Scientist: The target is a chorismate mutase domain-containing protein from Globicatella, and the binder is a 76-residue minibinder.

Target sequence: MLGQQRAKIDQIDTQLVKLFEERMKVVEEIIDIKIGLNMDILDSSRESKVIETAVSRLENPELASETREFFTELMSISRNYQAKIRQNKLN

Starting binder: SKDEIADGIEESMLSGVNELEKNGGLSKKQLVLAKRLIKDSVEDVKEAKSEEEYRRHMKDLESFAEAIRQKQAAQQ

Computed backbone of the complex, before any changes:
């Protein structure tokens, strides 16, 4: 009964994984610059802008809360990944 | 104006990262990304909705500019 819907979700998840990997590659490039310039991981006010921009792009405004939660976690993951990379390269 | 101040800082930062790349302090790939980060920081200042937000973004922009200047000095 739900086989078509599950196949649609699988296709969407495949693209989500690809986009996540692409995003994390950019995150890695950003931390390389921050290390090279001896900068802190600075992102509190920028992160708020990223979240609100994502919400503003929604065609379905009822998803605003879910989108905000998703991007909040995504940026936490990105900060943790940057911190891991920085720790490994400085030691 | 606030926009003119931000533009002046941006121009100085762009000159600084170009010099760093020329002298081997940044790769060409790092230069492209640094310029995008500069633009984003300047946009944050220009799009600030309150005085508190403006000052926070300006502090971040000035810290970024200072990091570039310190790296340039270390290479000379």
């Amino acid at each position: 009964m739900l086989g078509q819907q599950r196949a649609k979700i699988d296709q969407i998840d495949t693209q989500l994984v690809k986009l996540f990997e692409e995003r994390m590659k950019v995150v890695e490039e950003i931390i390389d610059i921050k290390i090279g310039l001896n900068m802190d991981i600075l992102d509190s006010s920028r992160e708020s802008k990223v979240i609100e921009t994502a919400v503003s792009r929604l065609e379905n405004p009822e998803l605003a809360s879910e989108t905000r939660e998703f991007f909040t976690e995504l940026m936490s993951i990105s900060r943790n990944y940057q911190a891991k990379i920085r720790q490994n390269k400085l030691n | 104006s606030k926009d003119e101040i931000a533009d002046g800082i941006e121009e100085s930062m762009l000159s600084g990262v170009n010099e760093l790349e020329k002298n081997g302090g940044l790769s060409k790939k790092q230069l492209v990304l640094a310029k995008r980060l500069i633009k984003d920081s300047v946009e944050d200042v220009k799009e600030a909705k309150s005085e508190e937000e403006y000052r926070r973004h300006m502090k971040d922009l000035e810290s970024f500019a200072e990091a570039i200047r310190q790296k340039q000095a270390a290479q000379q």

Where do they meet?

Colleague: The binder's second and third helices lie against a site running from target E29 to K49. It offers acidic E29 and D32, a hydrophobic patch of I30, I33, L37 and M39, and a polar stretch with D43, S45, R46 and K49. M39 and D43 are in loops, and the rest are helical. All structures and outcomes here are computed predictions, with no binding measurements behind them. Each design is compared with the template, meaning the best design so far.

Scientist: Take D40S with R56A. Binder D40, in helix 2, forms a salt bridge with target R46, while R56, in helix 3, grazes target S45. What happens?

Colleague: The pair is predicted to improve binding and becomes the template. S40 and A56 only brush those partners, but binder D44 and H57 now rest against target K49. This design alone cannot say which mutation helps.

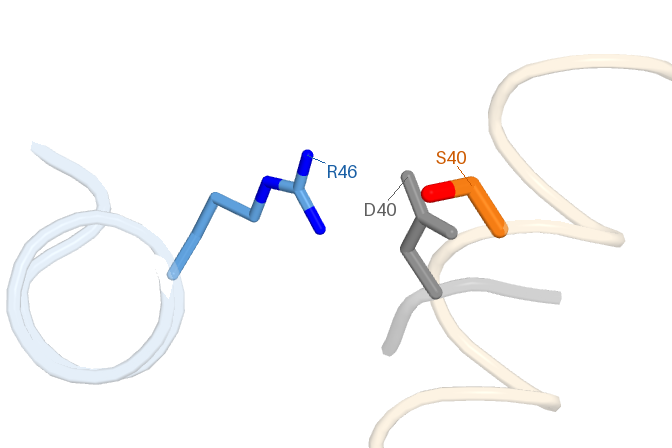
D40S beside target R46, with the old side chain gray, the new one orange and the target blue. Here and below, any dashes link polar atoms that lie close in one sampled model; the discussion ignores those that don't recur across predictions.

Scientist: What about D60L? In helix 3, D60 hydrogen-bonds to the side chain and backbone of target S45, but sits near the like charge of target D43.

Colleague: That is a large predicted loss. Leucine hardly reaches either residue, and binder H57 also loses its hold on target S45. A hydrophobic side chain probably cannot satisfy this polar spot.

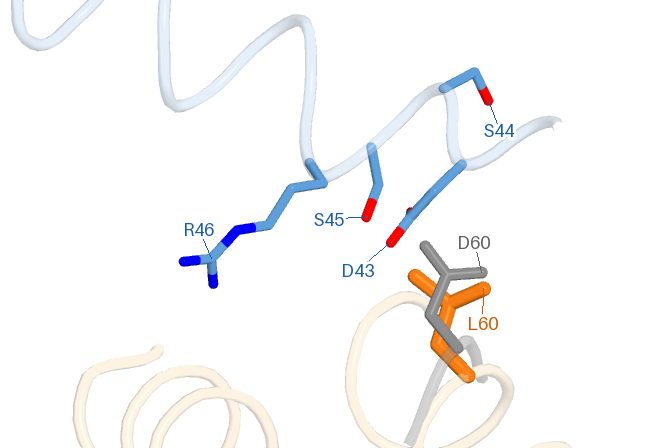
D60L with target D43, S44, S45 and R46.

Scientist: Suppose A56R restores the arginine, where alanine just grazes target S45.

Colleague: It is predicted to weaken binding, so A56 stays. Arginine makes equally little contact. Binder S40 gains a hydrogen bond to target R46, while H57 comes away from target K49. Alanine's advantage therefore seems indirect.

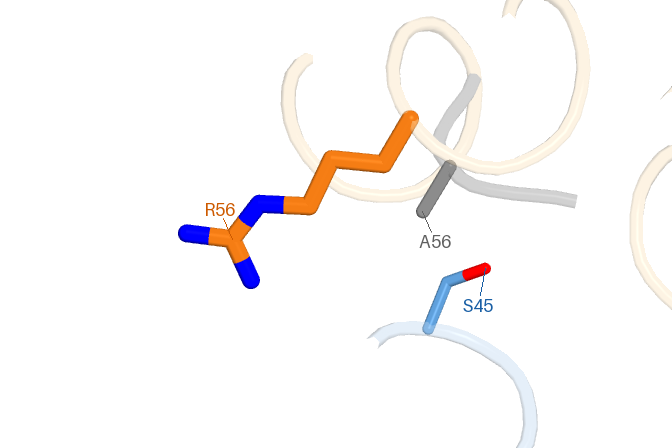
A56R beside target S45.

Scientist: E43K reverses a charge in helix 2, where the glutamate is in marginal contact with target K49. Does that matter?

Colleague: Predicted binding is essentially unchanged, and the template keeps E43. Lysine is just as peripheral, probably too far out for its charge to count.

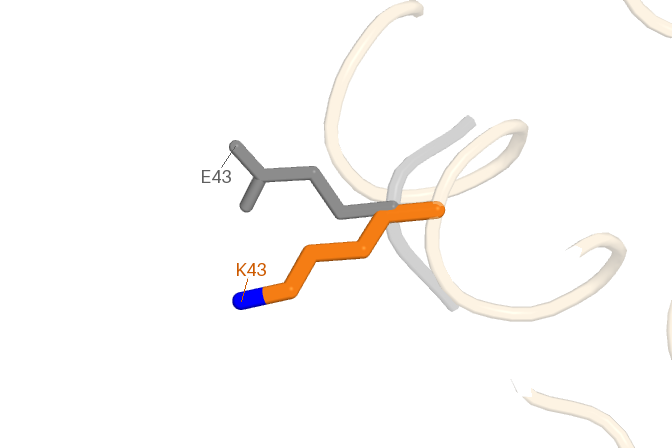
E43K, with no target residue close enough to draw.

Scientist: F64, in helix 3, lies against target L37 and M39. How does F64M fare?

Colleague: It is predicted to impair binding. Methionine keeps target M39 but leaves target L37, and binder A67 loses M39. Binder L26 and I68 pick up contacts nearby, yet a flexible chain may fill this space less well than a broad ring.

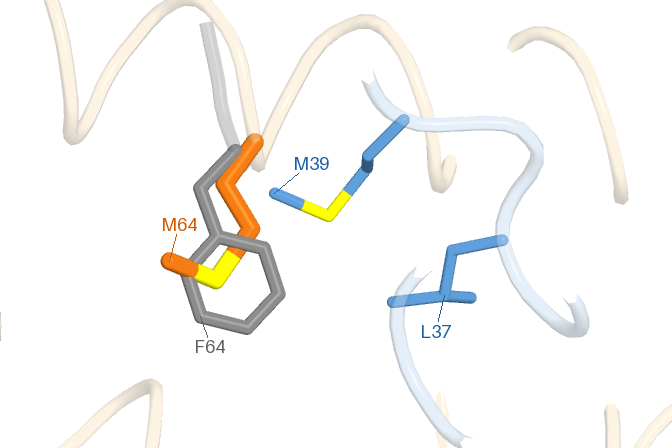
F64M with target L37 and M39.

Scientist: And S40T with F64I? The serine skims target R46, and the phenylalanine covers target L37 and M39.

Colleague: Together they give a predicted loss. T40 still skims R46, while I64 retains only M39. Binder L26 and I68 again gain contacts, but Q30 loses target I33. The missing ring is a plausible cause, though the two mutations are not separated here.

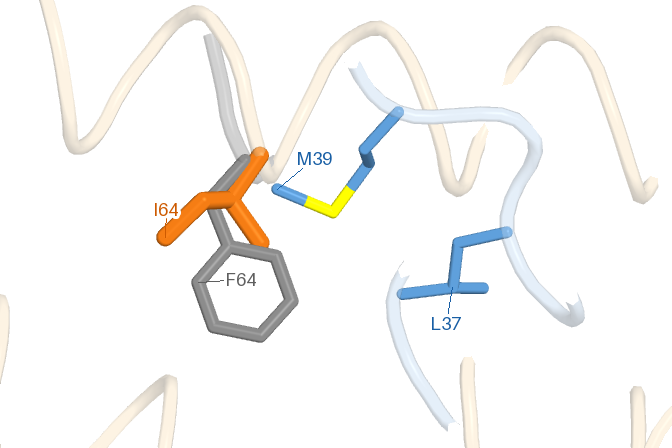
F64I with target L37 and M39.

Scientist: In helix 2, L33 sits against target E29 and I33. What does L33T do?

Colleague: It is predicted to strengthen binding, and T33 joins the template. Threonine touches the same residues, and binder Q30 now leans on target D32. A smaller, partly polar side chain may suit this border between acidic and hydrophobic surface.

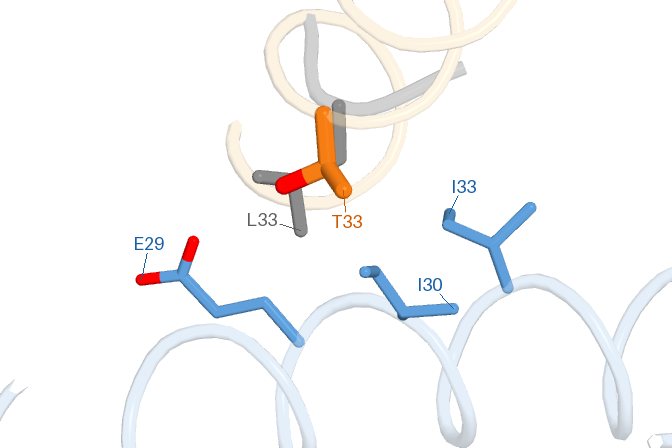
L33T with target E29, I30 and I33.

Scientist: Consider Q30M with E43Q. Q30, in helix 2, hydrogen-bonds to target D32 and contacts D32 and I33, while binder E43 scarcely reaches target K49.

Colleague: The pair is predicted to be tolerated, without a gain, so the template stands. M30 keeps only target I33, Q43 remains marginal, and binder R36 loses its salt bridge to target E29. Those polar links may contribute little.

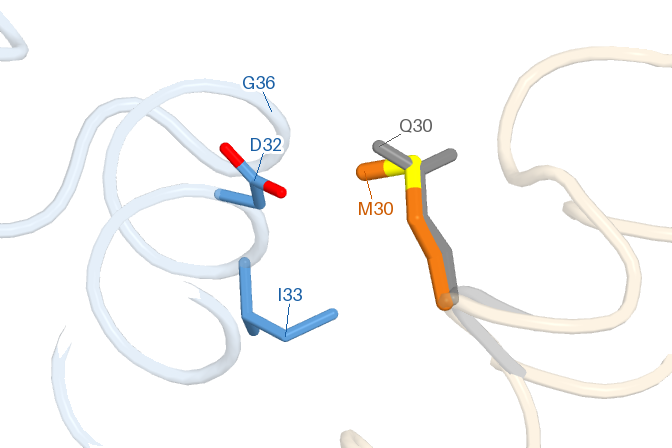
Q30M with target D32, I33 and G36.

Scientist: What of F64I with K71T? In this template F64 contacts target M39. K71, further along helix 3, hydrogen-bonds to the backbone of target G36 and lies along target L37.

Colleague: This design is predicted to be severely damaging. I64 hardly meets M39, and T71 keeps target L37 without the hydrogen bond. Binder Q30 and L37 also lose contacts with the hydrophobic patch. Shortening both side chains may loosen this whole end, but neither can be blamed alone.

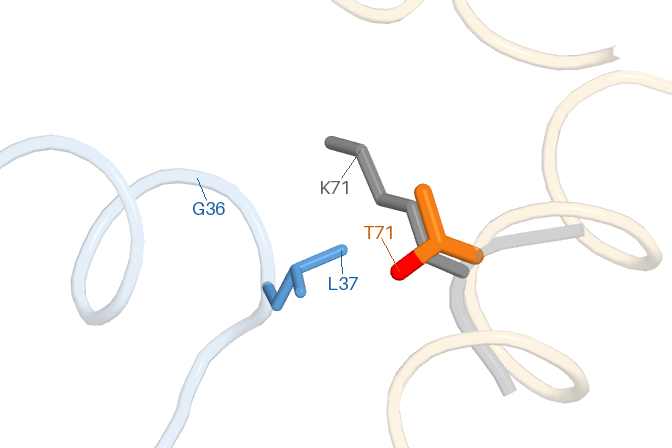
K71T with target G36 and L37.

Scientist: R36, in helix 2, has that salt bridge to target E29. What if R36K changes the side chain but keeps the charge?

Colleague: The prediction is about level, and R36 stays. Lysine finds no lasting partner on the target, which suggests the bridge is dispensable.

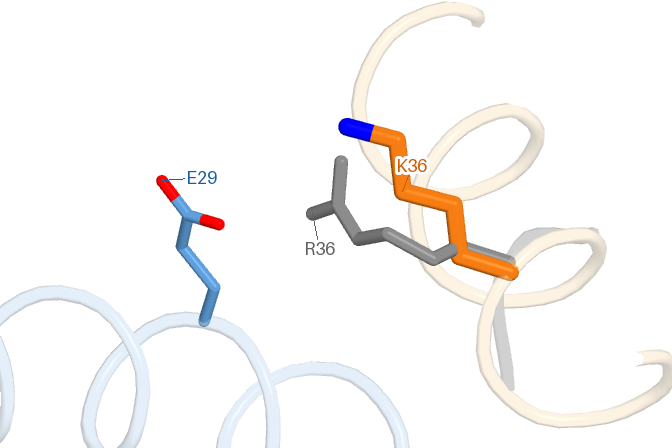
R36K beside target E29.

Scientist: And R36N, which removes the charge that pairs with target E29?

Colleague: That is also predicted to be tolerated, leaving the template as it is. Asparagine makes no stable contact either, so even the positive charge appears optional.

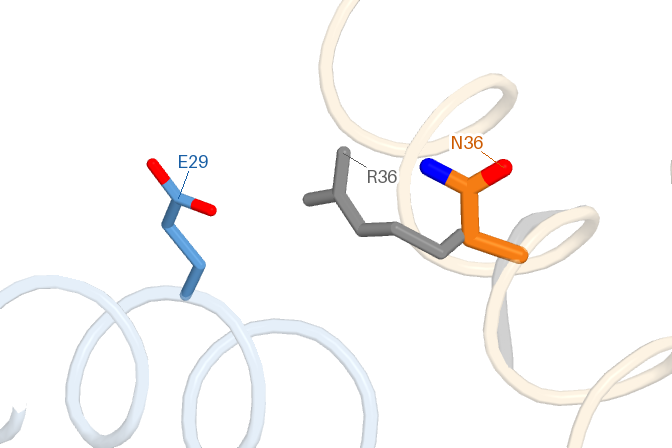
R36N beside target E29.

Scientist: D60F puts a ring where aspartate hydrogen-bonds to target S45, close to target D43. How does it compare?

Colleague: It is predicted to weaken binding. Phenylalanine meets target M39 and D43 but cannot make the hydrogen bonds. Binder A34 gains a hydrophobic contact, while binder L37 and A67 lose theirs, so the bulk may shift how the helices sit.

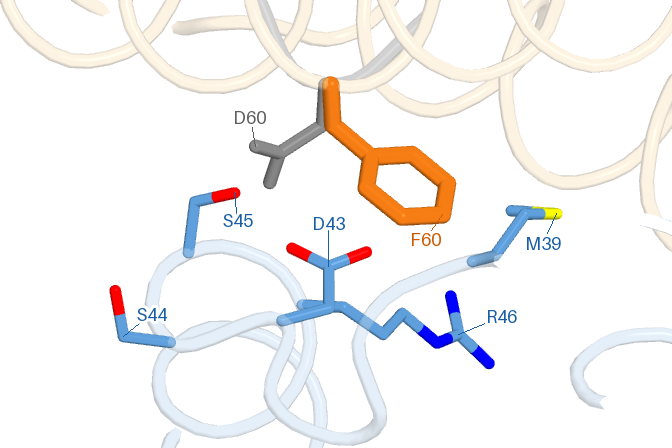
D60F with target M39, D43, S44, S45 and R46.

Scientist: How about F64L, where the ring rests on target M39?

Colleague: A predicted loss follows. Leucine still reaches M39, and binder L26, A34 and I68 gain contacts, but binder L37 parts from target I30 and I33. As with methionine, hydrophobicity alone seems no substitute for the ring's shape.

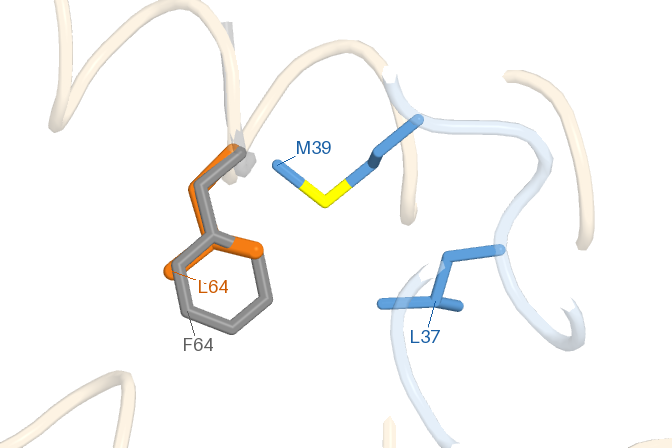
F64L with target L37 and M39.

Scientist: E47, in helix 2, forms a salt bridge with target K49. What is the effect of E47Y?

Colleague: The mutation is predicted to impair binding. Tyrosine has no settled contact with the target, so losing the charge pair is the likely cost.

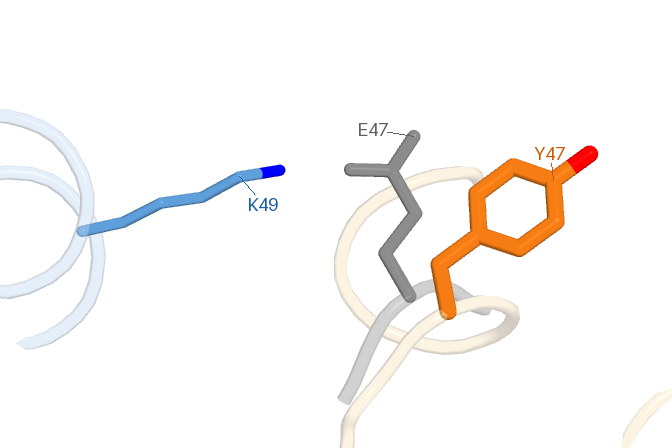
E47Y beside target K49.

Scientist: D60S replaces the aspartate that bonds to target S45 and neighbours target D43. What comes of that?

Colleague: It is a predicted gain, and S60 enters the template. Serine hydrogen-bonds to D43 in place of S45, and the bridge from binder R36 to target E29 drops out. It probably relieves repulsion between the two acids while staying small and polar, unlike leucine or phenylalanine.

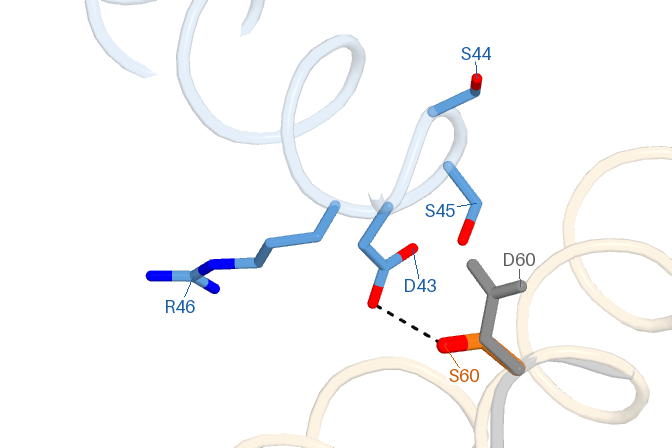
D60S with target D43, S44, S45 and R46.

Scientist: With serine bonded to target D43, what does S60Y do?

Colleague: It is predicted to be damaging. Tyrosine presses against D43 without the hydrogen bond, although binder R36 regains target E29. A hydroxyl apparently needs a short side chain to be useful here.

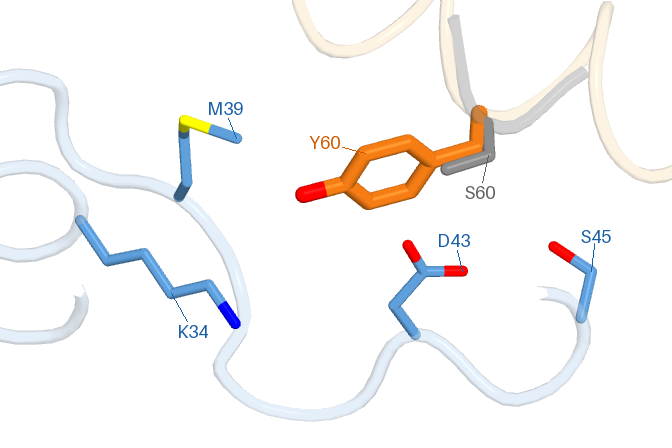
S60Y with target K34, M39, D43 and S45.

Scientist: V32, in helix 2, has no persistent contact with the target. How does V32K turn out?

Colleague: It is predicted to be neutral and is not carried forward. Lysine does not engage the target either. The bridge from binder R36 to target E29 reappears, again with no evident benefit.

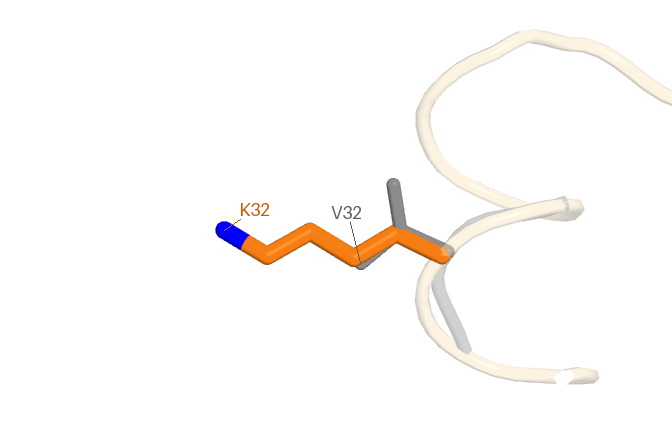
V32K, with no target residue close enough to draw.

Scientist: Take T33K with A34W, both in helix 2. T33 contacts target E29 and I33, and A34 only brushes I33.

Colleague: The combination is predicted to weaken binding. K33 forms a salt bridge with E29 but leaves I33, W34 covers target I33 and L37, and helix 3 gains contacts. However, binder Q30 loses target D32 and I33, and binder L37 loses target I30. The added bulk may disturb the fit, though either mutation could be responsible.

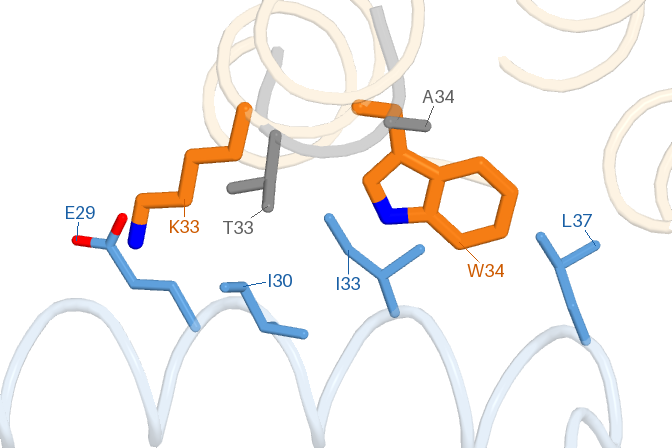
T33K and A34W with target E29, I30, I33 and L37.

Scientist: D44, in helix 2, makes salt bridges with target R46 and K49 and also rests against K49. What about D44T?

Colleague: The result is a predicted loss. Threonine still touches K49 but forms neither bridge, while binder R36 regains target E29. This basic patch probably needs a negative charge opposite it.

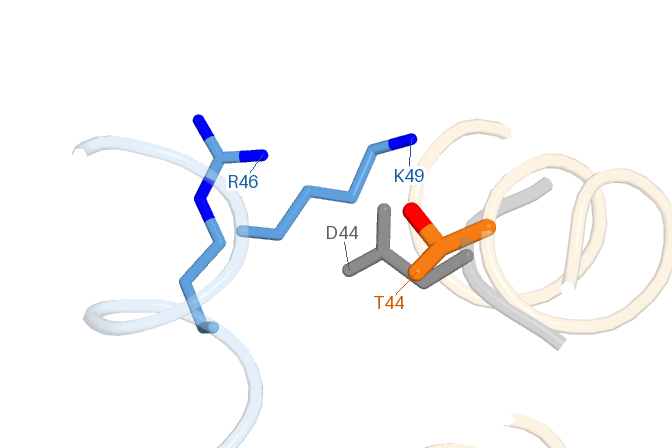
D44T with target R46 and K49.

Scientist: Which design is best overall?

Colleague: The one carrying L33T, D40S, R56A and D60S. It shows a large predicted gain over the start, and its interface is modelled with confidence.

Final binder: SKDEIADGIEESMLSGVNELEKNGGLSKKQLVTAKRLIKSSVEDVKEAKSEEEYRAHMKSLESFAEAIRQKQAAQQ

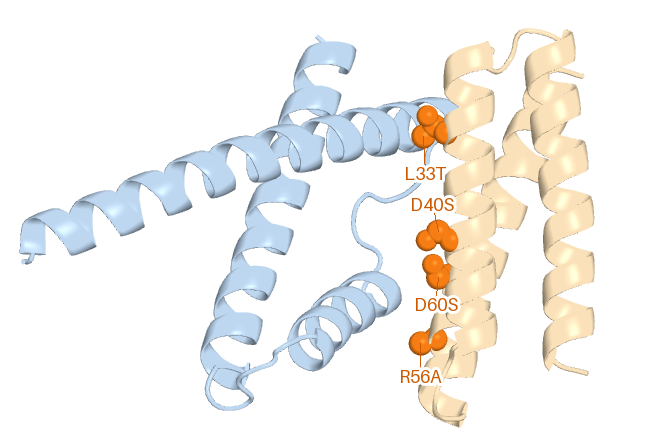
The final complex, with the target pale blue, the binder pale orange and side chains that differ from the start as orange spheres.

Scientist: So what does this target want from a binder?

Colleague: The predictions favor acids at binder positions 44 and 47, facing the basic patch of target R46 and K49, with binder H57 bonding to target S45. They favor a small, neutral hydrogen-bonding residue at 60, opposite target D43, and alanine over arginine at 56.

Over the hydrophobic patch, they favor phenylalanine at 64 on target M39 and compact threonine at 33. In the best design, binder L37, A67 and K71 complete that cover, with K71 bonding to the backbone of target G36, though none of these is varied alone. Binder positions 30, 32, 36 and 43 accept the substitutions tried.

The predictions argue against large or hydrophobic residues at 60, aliphatic replacements at 64, removing either acid at 44 or 47, and enlarging 33 and 34 together.